How does a binder grip a greasy patch that is surrounded by charges of both signs? That is the problem posed by this site on ribosome hibernation promoting factor, where valine, methionine, tyrosine and proline lie among helices and loops rich in lysine and glutamate. Covering such a surface strips water from polar groups, which then need new partners.

The target sequence, which may be one domain of the protein: MKINLSGHHVEVNDSIKEHIEEKFSKIANHFPTLIALDVIISKEHHKHQVELTTTYEGGRISATGTDEVMYPAIASAAKKLDAALKHRKGQLKANLHTKPDPTTPEIAHEKVQEMNLA

The starting binder, a nanobody: DVQLVESGGGLVQPGGSLRLSCAASGFTSDFEEMSWFRQAPGKEREFIGAIVLSGGWTYYADSEKGRFTISRDNSKNTLYLQMNSLRPEDTAVYYCAAYSEDGDDASDGDYYWGQGTLVTVSS

Backbone model:
């Protein structure tokens, strides 16, 4: 997974980049189809804001974390991103179970009629 | 079992200097980042600055004008705050904090606080 890191009013260096790469490699282990992660660290009103954006299975996923201290702000964003990815993965699994196979000569109306046998 | 103990506070004259220490004990492994905060009477807690322990990189709140310096003794597990050119408005309780990650999950992490040390800058 490629990480694109930028800072707005915050100096970003190799130590910060290495921490982010290590932290988000753990997310990549659970979501190996992720190709890239955009990370924007900004500082507003004495707080760090970390914005994360990625694409998962054709959909955009984003998350934001905020803290006065940088590494906790990164951790907060990572927690929200992980939750958003897990939620999206669950949605996609549910959609597959509810969508009939288009190559199957499916008689979905007959199945509904059979369930209404009382 | 993790304890952070600040020391070095006391009474100092305006324009003087003071060095605070934060000793970590009961912890067997790695904080990722340590930080200093302060809280003046009747005011909200204020971030001063932090150090990323893996590279020794420091950063400070914008309100700090270069009077305070954070450092660490690698051999003694001790964090320092050097305060120079002290002013009466620097009177506050100063707190040490530490952030630690301890798992395979990107969302894991613990934040520890010391009990504080009082700094009084007279008049």
């Amino acid at each position: 997974m490629k990480i694109n890191l930028s800072g707005h009013h915050v100096e970003v260096n190799d130590s910060i980049k290495e921490h982010i790469e290590e932290k988000f490699s753990k997310i990549a282990n659970h979501f190996p189809t992720l190709i890239a992660l955009d990370v924007i660290i900004s500082k507003e009103h004495h707080k760090h804001q970390v914005e994360l954006t990625t694409t998962y299975e054709g959909g955009r996923i984003s998350a934001t974390g905020t803290d006065e201290v940088m590494y906790p702000a990164i951790a907060s964003a990572a927690k929200k991103l992980d939750a958003a990815l897990k939620h999206r993965k669950g949605q996609l699994k549910a959609n597959l179970h509810t969508k009939p196979d288009p190559t199957t000569p499916e008689i979905a109306h007959e199945k509904v009629q059979e369930m209404n046998l009382a | 079992d993790v304890q952070l103990v600040e020391s070095g506070g006391g009474l100092v004259q305006p324009g003087g200097s003071l060095r605070l220490s934060c000793a970590a004990s009961g912890f067997t492994s790695d904080f990722e980042e340590m930080s200093w905060f302060r809280q003046a009477p009747g005011k909200e807690r204020e971030f001063i600055g932090a150090i990323v322990l893996s590279g020794g990189w420091t950063y400070y709140a914008d309100s700090e004008k270069g009077r305070f310096t954070i450092s660490r003794d690698n051999s003694k597990n001790t964090l320092y705050l050097q305060m120079n050119s002290l002013r009466p408005e620097d009177t506050a309780v100063y707190y040490c904090a530490a952030y630690s990650e301890d798992g395979d999950d990107a969302s894991d992490g613990d934040y520890y606080w010391g009990q504080g040390t009082l700094v009084t800058v007279s008049s």

Every structure and outcome here is computed, and none is measured. Numbering runs sequentially along each chain, without an antibody scheme.

In the starting model, all three of the nanobody's binding loops, CDR1 to CDR3, touch the target's Y71, while framework residues rest against its E68 and V69. Each variant edits the current lead, the best binder so far.

The first variant combines E33N in CDR1 with V52I in CDR2 and comes out far behind in the prediction. In the starting design, E33 lies against the target's V69 and Y71 and hydrogen-bonds to the Y71 backbone, while the binder's V52 also touches Y71. The variant has no reliable pose to inspect. Asparagine may be too short to make that bond, but this pair cannot separate the two edits.

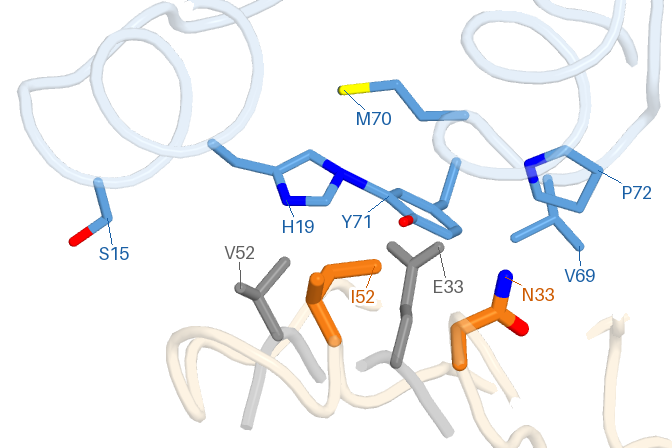
E33N and V52I near the target's V69 and Y71, with old side chains in gray, new ones in orange and target residues in blue. Here and below, any dashes link polar atoms that lie close in one sampled model; the text follows the consensus of the predictions, so the two can differ.

S107I, in CDR3, outperforms the starting design in silico. Serine touches the target's K79, whereas isoleucine nestles against I27, A78 and D82, and its backbone hydrogen-bonds to K23. A larger hydrocarbon side chain probably fills the space between these helices better. Nearby, the binder's D108 gains a salt bridge to the target's K79, and its D105 no longer sits close to the like-charged D82. This variant becomes the current lead.

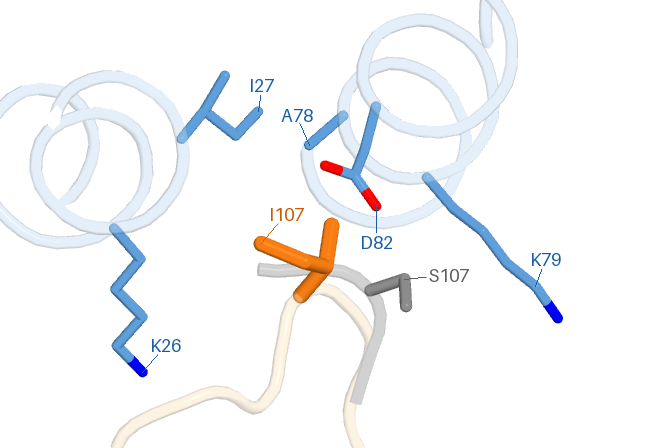
S107I among the target's I27, A78, K79 and D82.

Pairing W57F in CDR2 with A106L in CDR3 is predicted to be neutral. The smaller ring keeps the target's I16 but lets go of M70, and L106 only grazes the target's K26, to which alanine makes a backbone hydrogen bond. A new bond from the binder's S54 backbone to the target's S15 may offset these losses. Neither edit is kept.

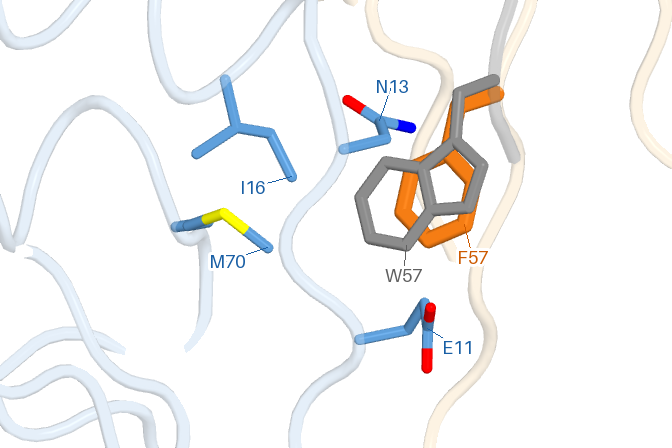
W57F beside the target's I16 and M70.

With Y99D and Y111N, both in CDR3, the design underperforms badly in silico. In the current lead, Y99 spreads across the target's Y71, P72 and A75, and Y111 covers P72 too. No dependable complex emerges for the variant. Short, polar side chains are probably poor substitutes for rings on this largely nonpolar surface.

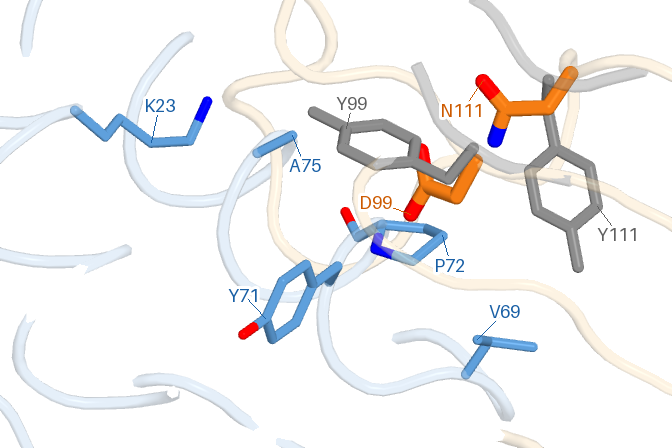
Y99D and Y111N, overlaid on the earlier pose, near the target's Y71, P72 and A75.

E33A in CDR1 and S54M in CDR2 together are predicted to be strongly deleterious. Alanine cannot make glutamate's side-chain hydrogen bond to the target's Y71 backbone, while the binder's S54 has only a glancing contact with S15 to lose. That casts suspicion on E33A, though without a trustworthy pose, crowding by methionine remains possible.

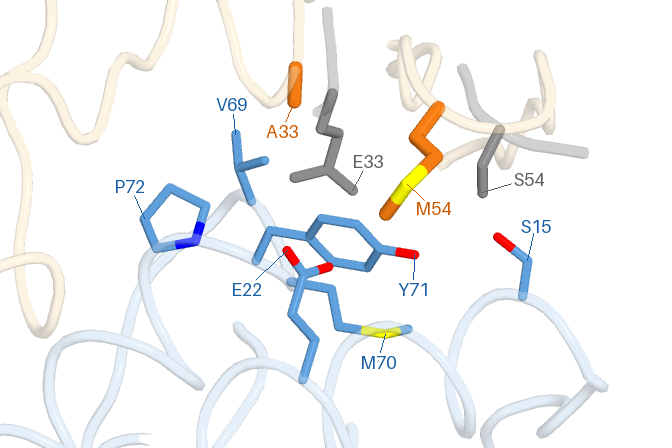
E33A and S54M with the target's S15, V69 and Y71.

V52I in CDR2 with Y111E in CDR3 comes out ahead in the prediction. Isoleucine retains the target's Y71 and extends to I16. E111 still leans on the target's P72, but brings its negative charge near D67. Elsewhere, the binder's E101 picks up the target's H19, and W57 slips off I16 and M70.

The extra packing at position 52 is a plausible source of the gain, but neither edit is tested alone, and both join the current lead. Since isoleucine is accommodated here, E33N now looks the likelier problem in the first variant.

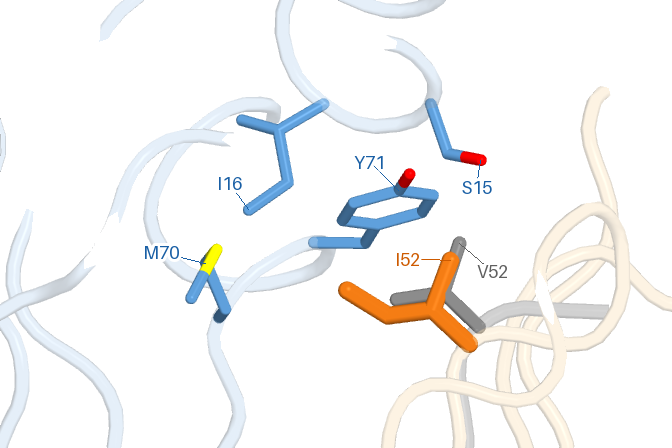
V52I beside the target's I16 and Y71.

A variant carrying E32R in CDR1 and G55D in CDR2 outperforms the current lead in silico. Arginine stays against the target's Y71 and trades glutamate's hydrogen bond with H19 for a salt bridge with E22. Where glycine offers a backbone bond to the target's S15, aspartate rests on S15 and hydrogen-bonds to both it and N13. The binder's W57 also regains I16. Either edit could be improving the match to the site's polar rim, and both are carried forward.

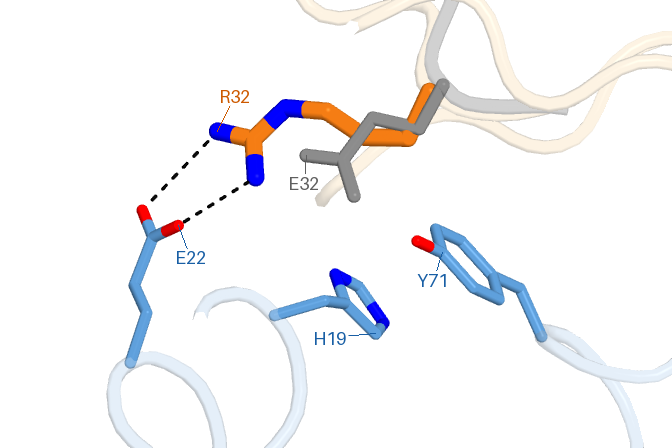
E32R near the target's H19, E22 and Y71.

The neighboring CDR1 edits R32N and E33L leave the design far behind in the prediction. It cannot be placed reliably on the target, but the chemistry suggests why. Asparagine lacks the charge to pair with the target's E22, and leucine's side chain cannot hydrogen-bond to the Y71 backbone.

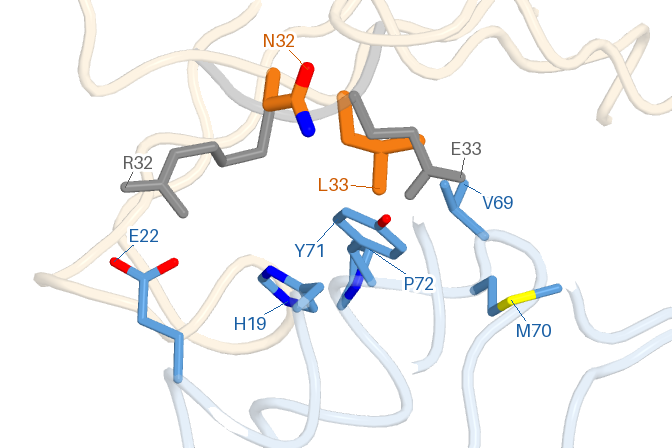
R32N and E33L, overlaid on the earlier pose, near the target's E22, V69 and Y71.

In CDR3, Y99V plus E101D is predicted to be severely deleterious. The current lead's Y99 hydrogen-bonds to the target's K23 as well as covering Y71, P72 and A75, and its E101 forms salt bridges with K23 and K26. Valine is hydrophobic but has neither ring nor hydroxyl, and aspartate holds its charge on a shorter arm. Lost reach is a reasonable guess, with no convincing pose to confirm it.

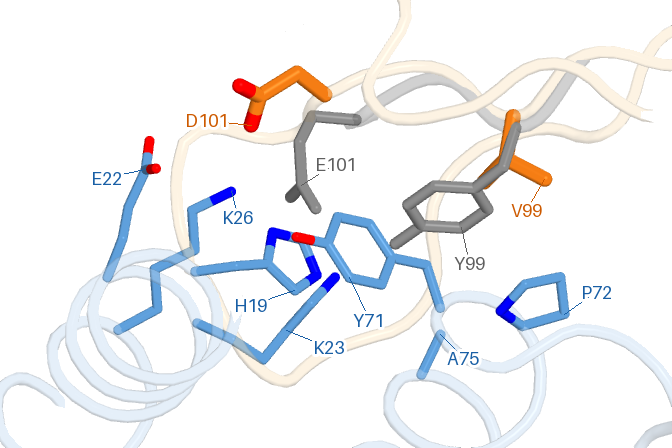
Y99V and E101D, overlaid on the earlier pose, near the target's K23, K26 and Y71.

The CDR2 pair A50W and Y59L underperforms by a wide margin in silico. In the current lead, A50 just brushes the target's V69, while Y59 lies against H48 and M70 and hydrogen-bonds to the M70 backbone. The variant's placement is uncertain. Tryptophan may be too bulky for its spot, and leucine gives up the tyrosine hydroxyl.

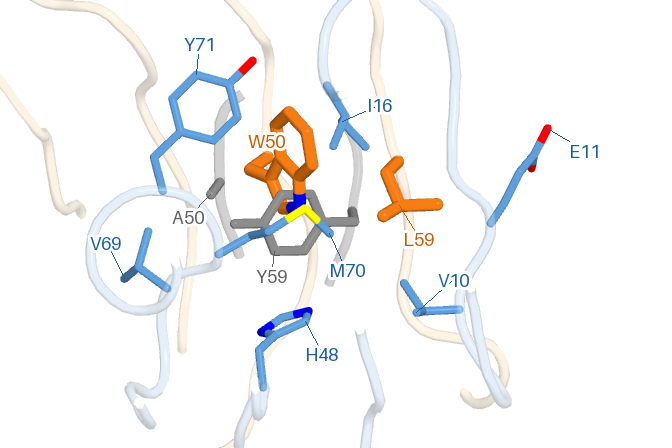
A50W and Y59L with the target's H48, V69 and M70.

Combining S54R with Y59L, both in CDR2, comes out behind in the prediction. Arginine exchanges serine's hydrogen bond to the target's S15 for salt bridges with E18 and E22. L59 still touches the target's M70 but loses H48 and the backbone bond. The binder's E33 and F47 both come off V69, although other framework residues gain contacts with the target's E68 and H46.

New salt bridges at the rim apparently do not repay the losses at the center. Because Y59L still permits a pose here, A50W probably contributes to the previous variant's larger drop.

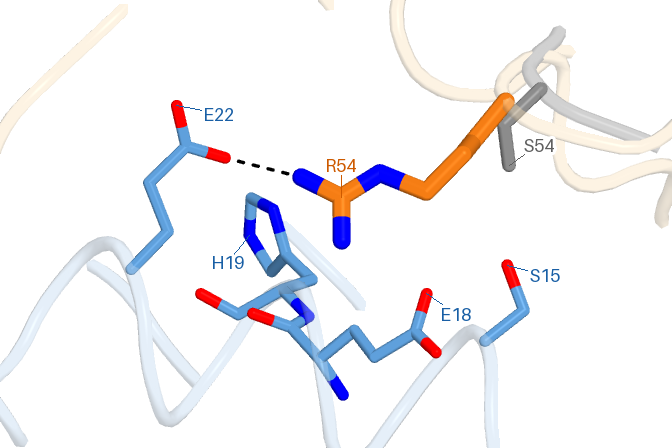
S54R near the target's S15, E18 and E22.

R32G in CDR1 and D55I in CDR2 put the variant far behind in the prediction. Glycine removes the side chain that reaches the target's E22 and Y71, and isoleucine cannot reproduce aspartate's hydrogen bonds to N13 and S15. No credible pose is found, and either loss could be responsible.

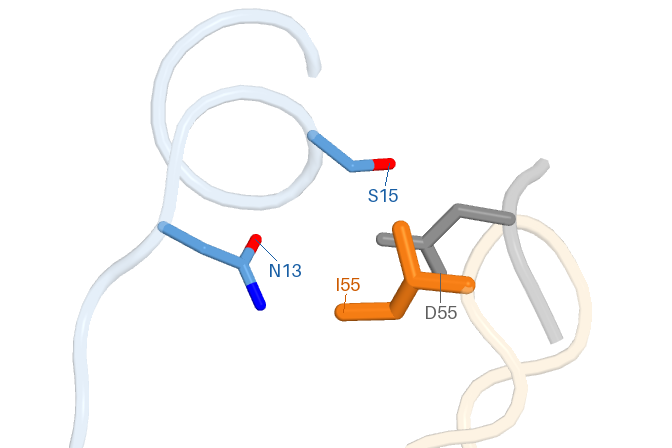
D55I beside the target's N13 and S15.

Y59F in CDR2, together with E101D in CDR3, is predicted to be highly deleterious. Phenylalanine lacks the hydroxyl that presumably bonds to the target's M70 backbone, and aspartate may fall short of K23 and K26. Without a reliable pose the blame cannot be divided, but the pair shows that chemically conservative edits can be costly in the prediction.

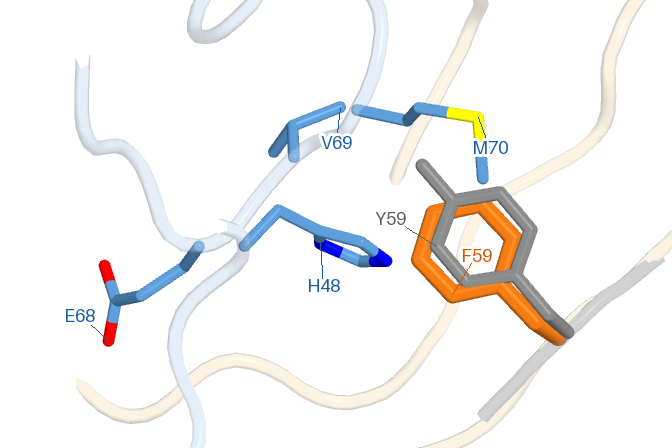
Y59F, overlaid on the earlier pose, near the target's H48 and M70.

D108E, in CDR3, runs about level with the current lead in silico. Either acid lies against the target's K79 and forms a salt bridge with it, perhaps because the flexible lysine adjusts to the extra length. An added backbone bond from the binder's G103 to the target's K26 brings no clear advantage, and D108 stays.

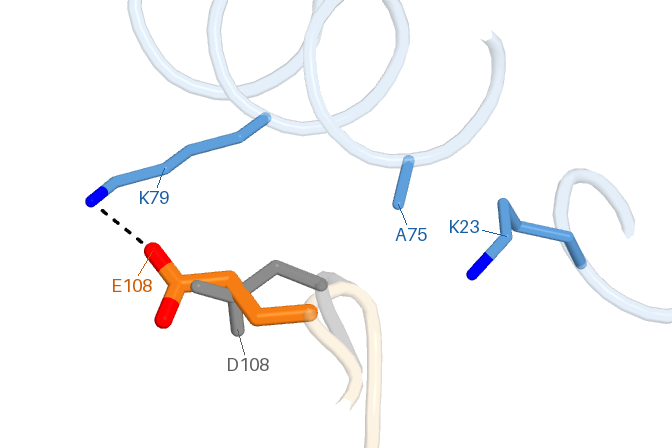
D108E near the target's K23, A75 and K79.

W57R in CDR2 with G103P in CDR3 underperforms in silico. Tryptophan lies against the target's E11 and I16, and arginine replaces that packing with a hydrogen bond to the E11 backbone. Position 103 only skims the target's K26 either way. The lost aromatic surface may explain the drop, though proline could also strain the loop.

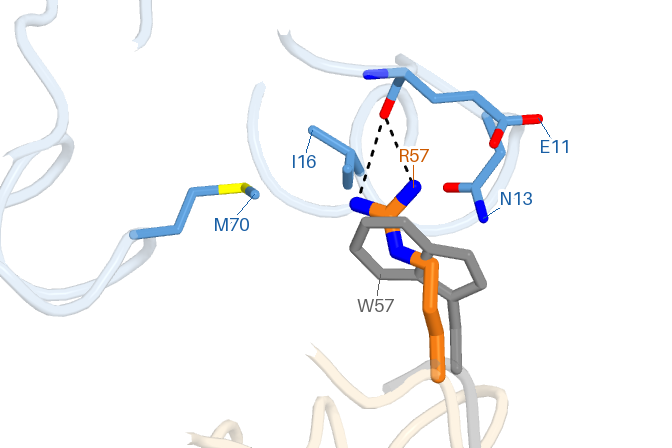
W57R beside the target's E11, N13 and I16.

The best design overall carries E32R, V52I, G55D, S107I and Y111E. It comes out far ahead of the start in the prediction, with a confidently modelled interface.

Its sequence: DVQLVESGGGLVQPGGSLRLSCAASGFTSDFREMSWFRQAPGKEREFIGAIILSDGWTYYADSEKGRFTISRDNSKNTLYLQMNSLRPEDTAVYYCAAYSEDGDDAIDGDEYWGQGTLVTVSS

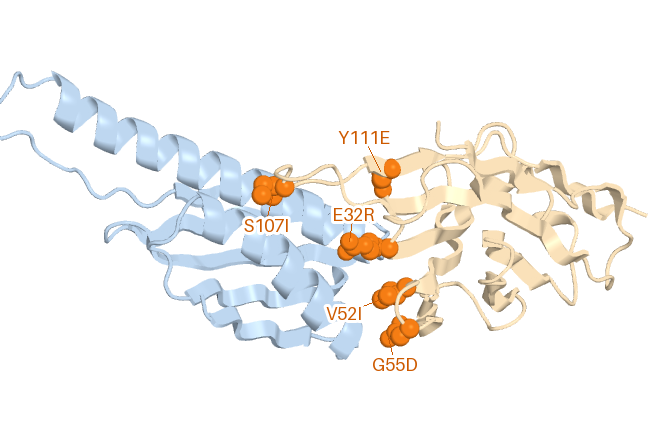
The final complex, with the target in pale blue, the binder in pale orange and side chains that differ from the start as orange spheres.

So what does this target want? The predictions favor close cover of its V69 to P72 stretch, together with hydrogen bonds to the backbone there. On the binder, that means glutamate at 33 and tyrosine at 59 for the bonds, with aromatic rings at 47 and 99 for cover. Around this center they favor hydrophobic bulk: I52 and W57 against the target's I16, and I107 against its I27 and A78. S107I is the only gain traced to a single edit.

At the rim, the predictions favor matched polar partners: the binder's R32 for the target's E22, D55 for N13 and S15, E101 for K23 and K26, and either acid at 108 for K79. Position 111 does not need a ring. The edits to avoid, judging from variants that make them in pairs, are those that replace E33, shorten Y99 or E101, remove the Y59 hydroxyl or the aromatic surface at 57, crowd position 50, or strip the polar groups from 32 and 55.